# A helical minibinder against a RelE/StbE toxin

The target is a type II toxin-antitoxin mRNA interferase of the RelE/StbE family, from Paracoccaceae, and the binder is a 93-residue miniprotein. All structures and binding outcomes here are computed, and none has been tested by experiment.

Target sequence: MPSARPDWTDEARQDLAAIIAYIAADNPAAADAFLDRIIDRTDSLPHHPHAFRKGRLPGTREMVLHPHYILVYAPRADGILILRLLHSARNWP

Starting design: QSEDSLRAFDEYHLLKKGIEILSKDEEEAFKLIEKAVEKLAKIFDLSEKEVKEIIEKAKEEVKKGNFKEIFKNPSKVAEKFAKILDEVIKKNR

A model of the two together, with the target as the first chain:
Amino acid sequence: MPSARPDWTDEARQDLAAIIAYIAADNPAAADAFLDRIIDRTDSLPHHPHAFRKGRLPGTREMVLHPHYILVYAPRADGILILRLLHSARNWP
Amino acid sequence: QSEDSLRAFDEYHLLKKGIEILSKDEEEAFKLIEKAVEKLAKIFDLSEKEVKEIIEKAKEEVKKGNFKEIFKNPSKVAEKFAKILDEVIKKNR
């Protein structure tokens, strides 16, 4: 059976945790909605692994998560590896 | 000096009143933590054991009075949460 759920690097998990804590400190409902968005996007990503723009690092792709975040991921033979979750207002790269 | 002492005394009473208000938000913080970790469980494919450990550790940080840090320094709260998540996942993987 295919593994539909993406894997996350240690760095990517830390990125998400930090972002959720930041949002929740100001607006808990917005943090909750952001988590729902992540679930929805990561559930759909294995079905369309090449649908989003090519990333700046070779072998990667970038999915914009409005309003201000970018999910950096790599399609692989056995699924999706999520590398980073970045705030787009930060200098990238 | 009595002028500085009067201001310090007033600031102490305002801070203490703020802490008393925050204590009734502890139950809300627990609800938010549980909801967030349950959604993270879907995102990161966490086991029931991992979910329980993360929730327990996060609630302990709230009980230690980390509410003050939420209003002063959200990045410290984010770091503590990210560390809890990382520790539990590495422990069980």
């Amino acid at each position: 059976m295919p593994s539909a759920r993406p894997d996350w690097t240690d760095e990517a998990r830390q990125d998400l945790a930090a972002i959720i804590a930041y949002i929740a400190a100001d607006n808990p409902a917005a943090a909750d909605a952001f988590l729902d968005r992540i679930i929805d996007r990561t559930d759909s990503l294995p079905h369309h692994p090449h649908a989003f723009r090519k990333g700046r690092l070779p072998g990667t792709r970038e999915m914009v998560l409005h309003p201000h975040y970018i999910l950096v991921y790599a399609p692989r033979a056995d699924g999706i590896l999520i590398l980073r979750l970045l705030h787009s207002a930060r200098n990238w790269p | 000096q009595s002028e500085d002492s009067l201001r310090a005394f007033d600031e102490y009473h305002l801070l203490k009143k703020g802490i008393e208000i925050l204590s009734k938000d502890e139950e809300e913080a627990f609800k938010l933590i549980e909801k967030a970790v349950e959604k993270l469980a879907k995102i990161f494919d966490l086991s029931e054991k991992e979910v329980k450990e993360i929730i327990e550790k996060a609630k302990e940080e709230v009980k230690k009075g980390n509410f003050k840090e939420i209003f002063k320094n959200p990045s410290k709260v984010a770091e503590k949460f990210a560390k809890i998540l990382d520790e539990v996942i590495k422990k069980n993987r």

The starting design meets the target with two helices. On binder helix 2, Lys35 and Lys39 face the target's Asp32 and Asp36, while Leu40, Ile43 and Phe44 cover a hydrophobic patch around target Trp8 and Leu16. Binder helix 5 runs along the target's Arg13, Ala17, Ala18, Tyr22 and Ala25. Each step edits the incumbent, the best binder so far, and is judged against it.

## The polar rim and the hydrophobic patch

Step 1, Asp86→Glu, lengthens a side chain that lies near a like charge, target Asp10. Predicted binding is essentially unchanged, and the incumbent stays. Glu86 only grazes target Gln14, and the edit keeps the negative charge.

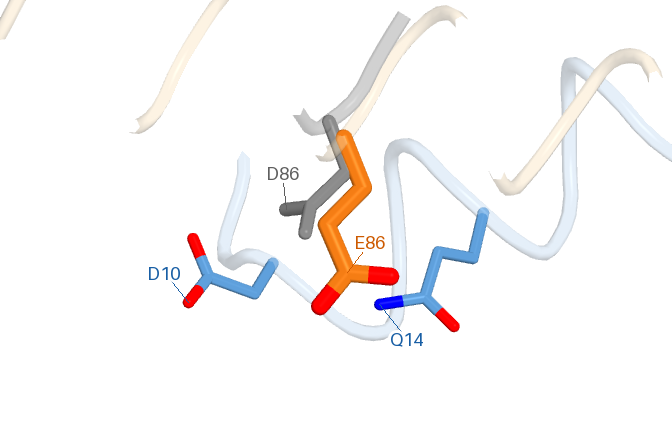
Asp86→Glu near target Asp10 and Gln14, with the old side chain gray, the new one orange and target residues blue. Throughout, dashed lines are the polar contacts of just the one model drawn; some don't hold up in repeat predictions, and the text doesn't count them.

Step 2 is Lys39→Leu + Pro74→Gly. Lys39 forms salt bridges with target Asp32 and Asp36 and lies against target Leu35 and Ile39; Pro74 rests on target Tyr22 and Ala25. The pair is expected to reduce affinity sharply. No reliable bound arrangement emerges, and the lost charge cannot be separated from the lost ring.

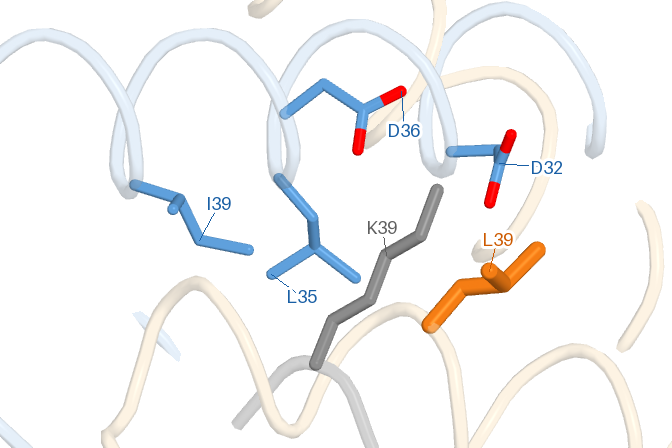
Lys39→Leu overlaid on the earlier pose, beside target Asp32, Leu35, Asp36 and Ile39.

Step 3, Phe44→Leu, replaces an aromatic ring that contacts target Trp8, Arg13 and Leu16. It is predicted to improve binding, and the variant becomes the incumbent. Leu44 keeps the same partners, and binder Leu85 now reaches target Arg13. The smaller side chain may let both helices settle more closely onto the target.

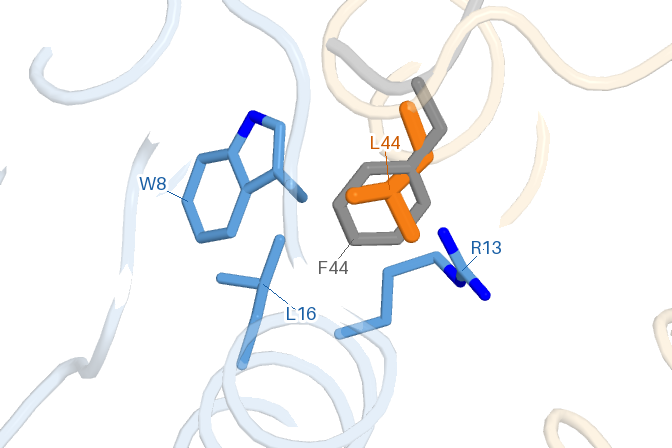
Phe44→Leu with target Trp8, Arg13 and Leu16.

## Helix 5 and the target's alanine-rich face

Step 4 combines Ala82→Tyr + Asp86→Phe. In the incumbent, Ala82 sits against target Ala18, and Asp86 hydrogen-bonds to target Gln14. A large drop in affinity is expected, and the complex cannot be modelled with confidence. Tyrosine may crowd the helices, and phenylalanine cannot make the hydrogen bond, so either could be responsible.

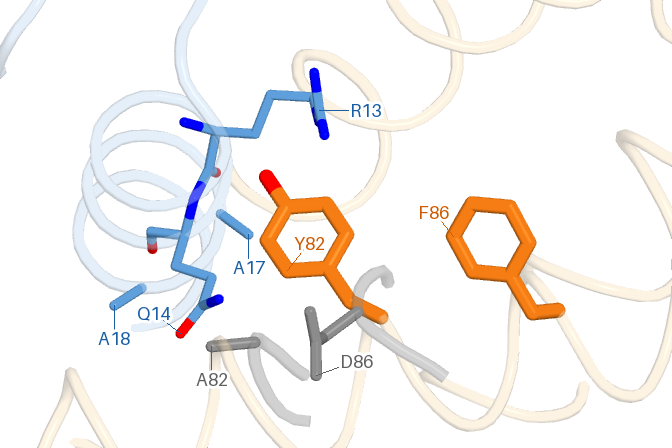
Ala82→Tyr + Asp86→Phe overlaid on the earlier pose, near target Arg13, Gln14, Ala17 and Ala18.

In step 5, Pro74→Gly + Ala78→Gly, the proline starts against target Tyr22 and Ala25, and the alanine against target Ala18 and Tyr22. Together the edits are predicted to impair binding severely. Gly74 just brushes Tyr22, and Gly78 skims target Ala17, Ala18 and Ala21. Glycines offer little packing surface and may also loosen the helix.

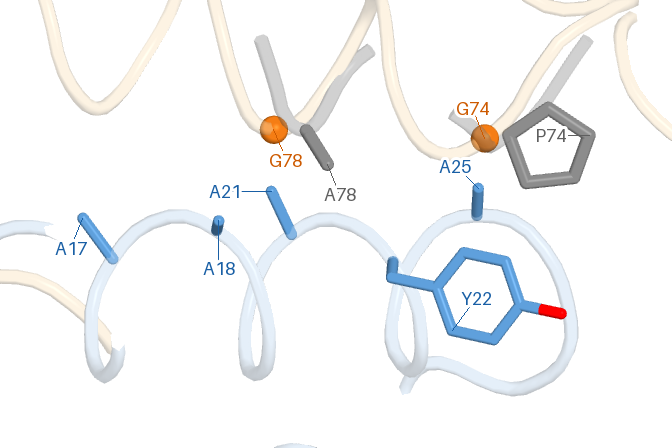
Pro74→Gly + Ala78→Gly opposite target Ala17, Ala18, Ala21, Tyr22 and Ala25.

Step 6, Leu85→Lys, introduces a charge where leucine lies across target Arg13 and Ala17. This is expected to reduce affinity greatly, leaving no dependable pose. Lysine probably suits neither the nonpolar alanine nor the positively charged arginine.

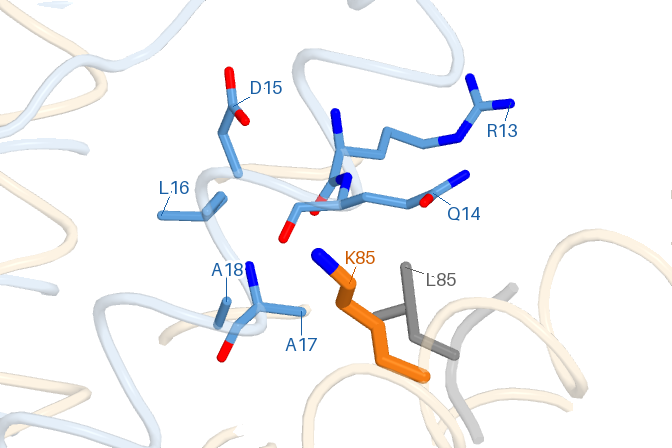
Leu85→Lys overlaid on the earlier pose, along target residues Arg13 to Ala18.

Step 7, Leu85→Phe + Asp86→Ser, changes that same leucine along with the hydrogen-bond partner of target Gln14. Predicted binding is much poorer. Phe85 retains target Ala17 but not Arg13, Ser86 touches Gln14 without a hydrogen bond, and binder Phe81 loses Ala17. Binder Leu44 gains a backbone hydrogen bond to Arg13, which apparently does not compensate. Neither edit can be singled out.

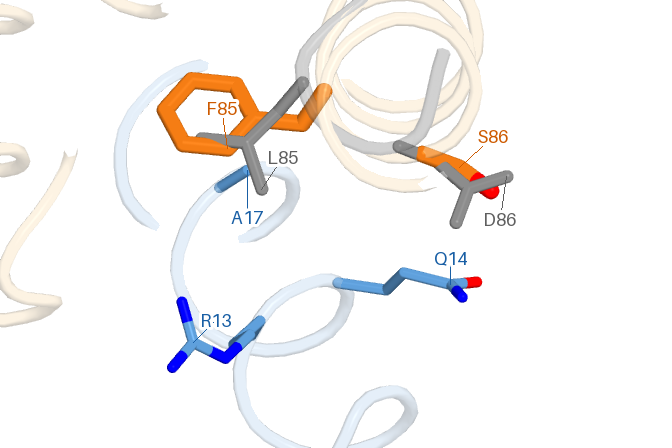
Leu85→Phe + Asp86→Ser with target Arg13, Gln14 and Ala17.

Step 8, Phe81→Asn, exchanges the ring covering target Ala17 and Ala21 for a small amide. Expected affinity falls steeply. Asn81 hardly reaches Ala21, and binder Leu85 slips off target Arg13. Alanines leave a shallow nonpolar surface, which probably needs a broad hydrophobic partner.

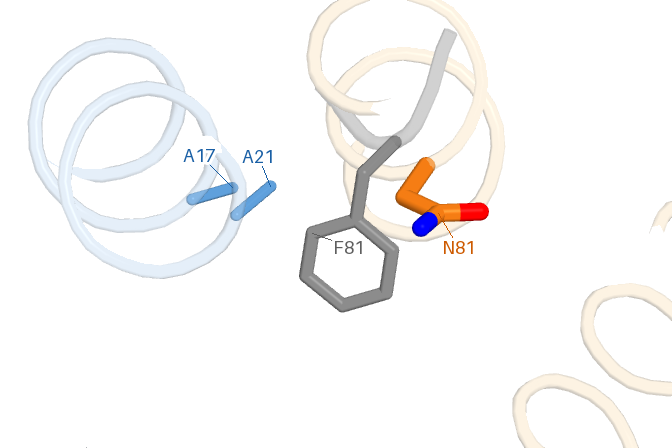
Phe81→Asn opposite target Ala17 and Ala21.

## A binder loop and the middle of helix 5

Step 9, Leu14→Phe, alters a loop residue with no persistent target contact. The edit is predicted to leave binding about the same and is not kept. Phe14 also stays clear of the target, which fits the neutral result.

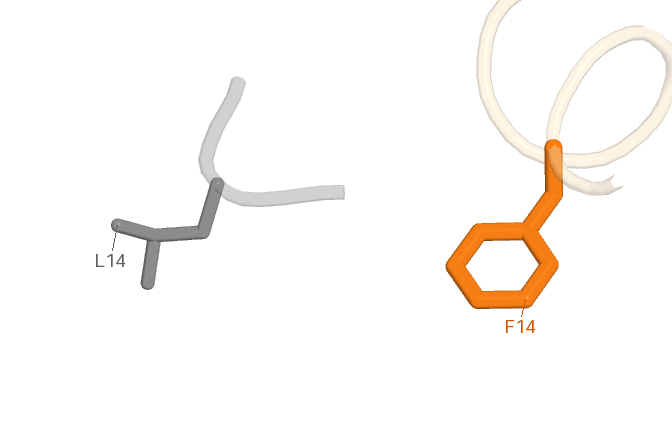
Leu14→Phe, with the old binder overlaid on the new pose and no target residue near enough to draw.

Step 10, Ala78→Leu, enlarges the side chain facing target Ala18 and Tyr22. It is predicted to impair binding heavily, and the binder finds no convincing placement. The helices probably pass too closely here to admit a leucine.

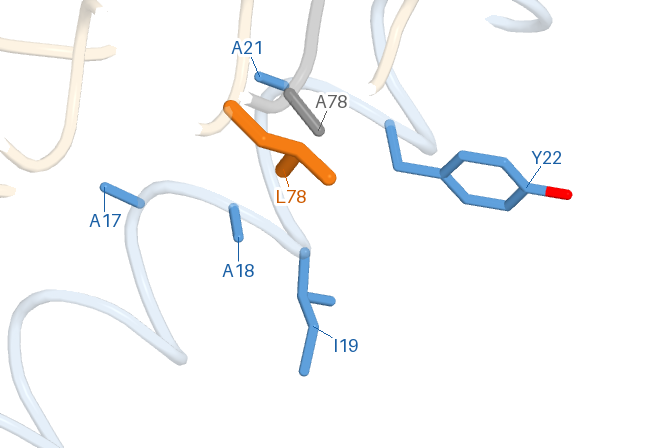
Ala78→Leu near target Ala17, Ala18, Ile19, Ala21 and Tyr22.

## The acidic patch and neighbouring nonpolar sites

Step 11 is Lys39→Arg + Leu44→Phe. It changes the lysine bridging target Asp32 and Asp36 and restores the original ring where leucine meets target Trp8, Arg13 and Leu16. The combination is expected to reduce affinity drastically, with no trustworthy pose. Reversing step 3 presumably costs something, but the starting design did dock with Phe44, so arginine may fit poorly despite conserving the charge.

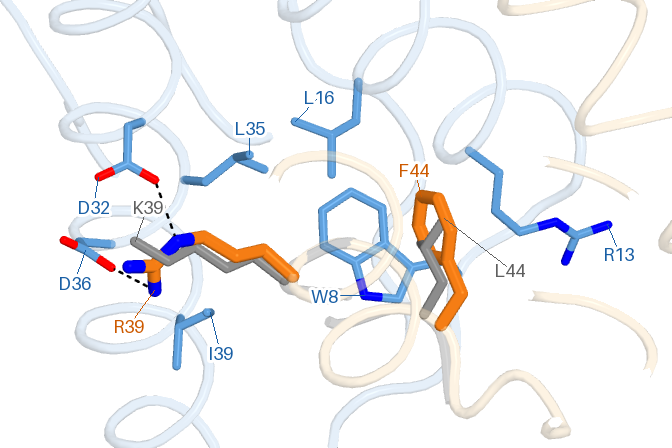
Lys39→Arg + Leu44→Phe with target Trp8, Arg13, Leu16, Asp32 and Asp36.

Step 12 makes Pro74→Gly alone, removing the ring that rests on target Tyr22 and Ala25. The predicted loss of binding is large. Gly74 keeps only glancing contact with both, suggesting that proline supplies packing and perhaps rigidity. This edit could by itself account for much of the loss in steps 2 and 5.

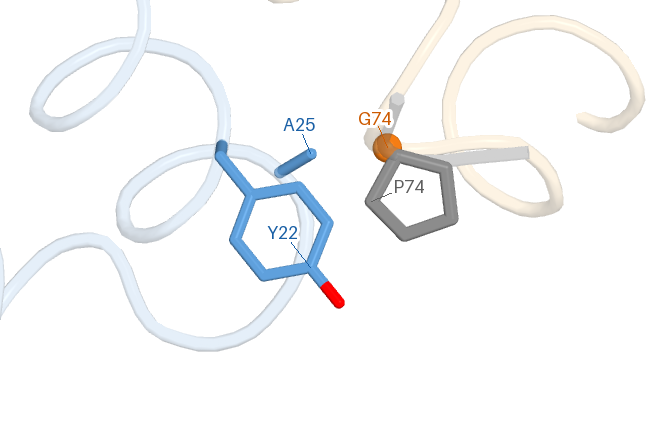
Pro74→Gly beside target Tyr22 and Ala25.

Step 13, Lys39→Tyr, puts a neutral ring in place of the lysine paired with target Asp32 and Asp36. Affinity is expected to fall a long way, and the binding mode becomes uncertain. Lysine probably does two jobs that tyrosine cannot combine: its amine pairs with the acids, while its slender chain lies along target Leu35 and Ile39.

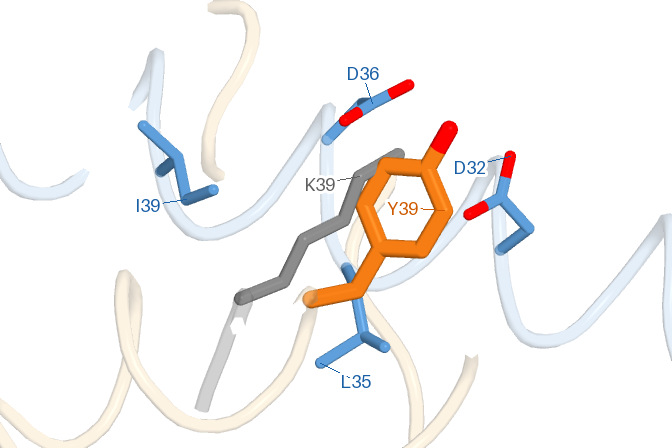
Lys39→Tyr overlaid on the earlier pose, near target Asp32, Leu35, Asp36 and Ile39.

Step 14 is Lys35→Tyr + Leu44→Trp. Lys35 forms a salt bridge with target Asp32, and Leu44 nestles among target Trp8, Arg13 and Leu16. These edits are predicted to impair binding profoundly, and no firm pose results. The missing charge, the bulk of tryptophan or both could be the cause.

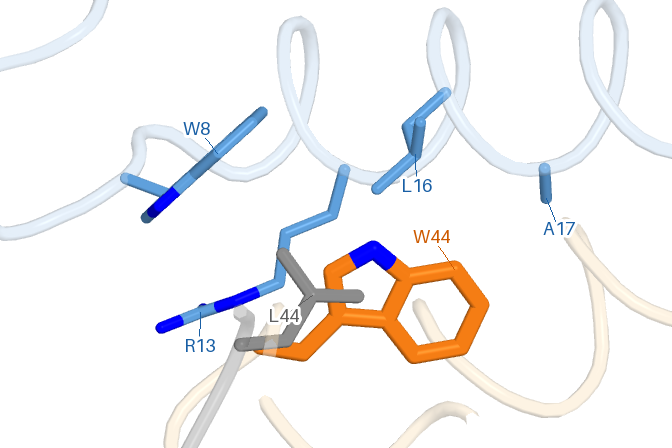
Leu44→Trp with target Trp8, Arg13, Leu16 and Ala17.

Step 15, Leu32→Tyr + Lys35→Tyr, replaces the leucine touching target Pro28 and the lysine paired with target Asp32. Much weaker binding is predicted, again without a credible complex. Steps 14 and 15 both remove the Lys35 salt bridge, which suggests that it matters, although neither isolates it.

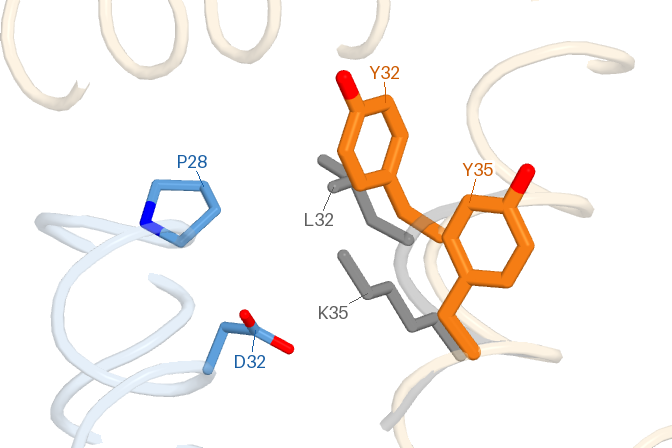
Leu32→Tyr + Lys35→Tyr near target Pro28 and Asp32.

## The central contacts and the binder's loops

Step 16, Phe81→His, places a smaller, more polar ring where phenylalanine covers target Ala17 and Ala21. It is expected to reduce affinity substantially. His81 holds no lasting target contact, binder Ala78 loses target Tyr22, and binder Asp86 loses its hydrogen bond to target Gln14, although binder Lys39 gains packing against target Asp36. Together with step 8, this suggests that the site needs hydrophobic surface and that a ring alone is insufficient.

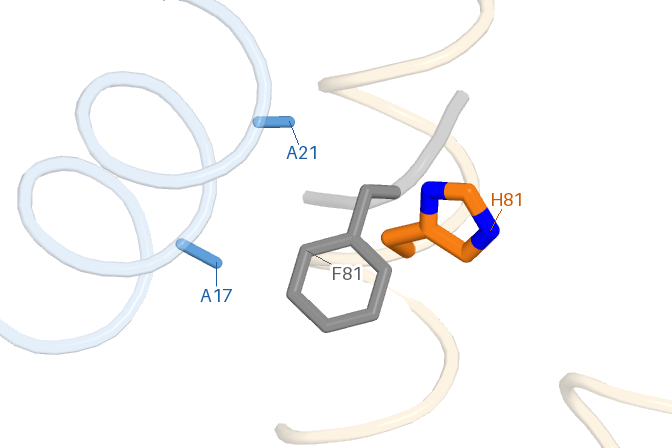
Phe81→His opposite target Ala17 and Ala21.

Step 17, Leu44→Ile + Leu85→Ala, changes the leucines flanking target Arg13; Leu44 also touches target Trp8 and Leu16, and Leu85 target Ala17. Predicted binding deteriorates badly, and the pose is unresolved. Isoleucine branches closer to the backbone and alanine has less reach, so either might disturb the fit.

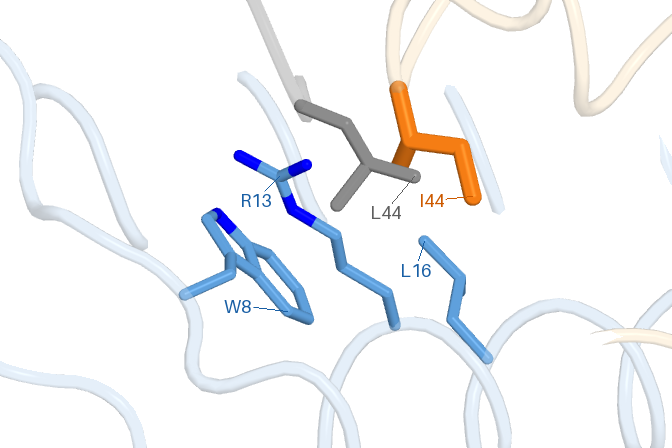
Leu44→Ile with target Trp8, Arg13 and Leu16.

Step 18, Tyr12→Asn + Glu20→Pro, edits loop residues that have no sustained contact with the target. The pair is expected to enhance affinity and becomes the incumbent. Neither new residue contacts the target steadily, so direct contacts do not explain the gain. An effect on the binder's own conformation is possible, but neither edit can be credited alone.

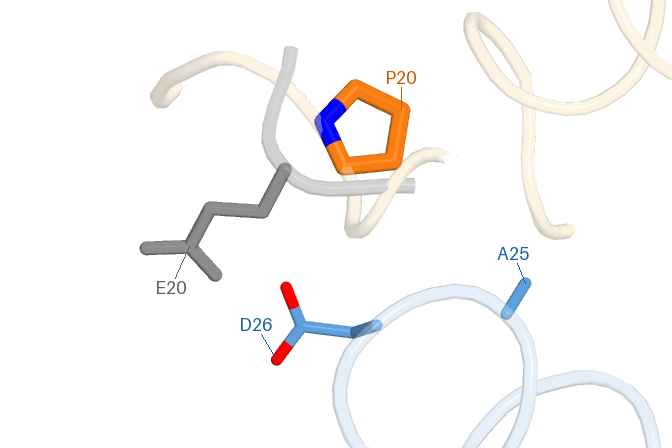
Glu20→Pro, with the old binder overlaid on the new pose, near target Ala25 and Asp26.

## What the target asks of a binder

The best design overall carries Tyr12→Asn + Glu20→Pro + Phe44→Leu. Its interface is modelled with confidence, and it is predicted to bind far better than the starting design.

Final design: QSEDSLRAFDENHLLKKGIPILSKDEEEAFKLIEKAVEKLAKILDLSEKEVKEIIEKAKEEVKKGNFKEIFKNPSKVAEKFAKILDEVIKKNR

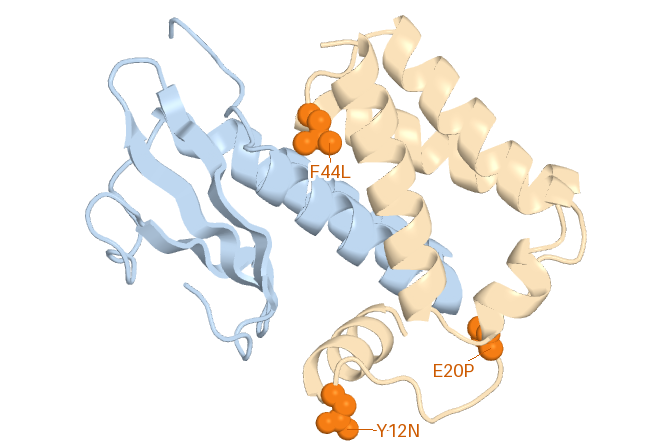
The final complex, with the target pale blue, the binder pale orange and side chains that differ from the start as orange spheres.

On helix 2, the predictions favor lysine at binder position 39, opposite target Asp32 and Asp36, and more tentatively at 35. At the patch around target Trp8 and Leu16, they favor leucine over phenylalanine at 44, alongside binder Leu40 and Ile43, which were never varied.

On helix 5, they favor side chains matched to the available space: Pro74 against target Tyr22 and Ala25, a small Ala78 at the close approach to target Ala18, a broad hydrophobic Phe81 over target Ala17 and Ala21, and Leu85 beside target Arg13. Position 86 accepts aspartate or glutamate near target Gln14, at least in the starting design.

The predictions argue against glycine at 74, bulk at 78, polar residues at 81, a positive charge at 85 and loss of the charge at 39. Every variant that put a new aromatic residue into the interface fared much worse, though many carried another edit too. Overall, the models favor compact packing with charges paired at the edge, and suggest that loops outside the contact surface are worth exploring.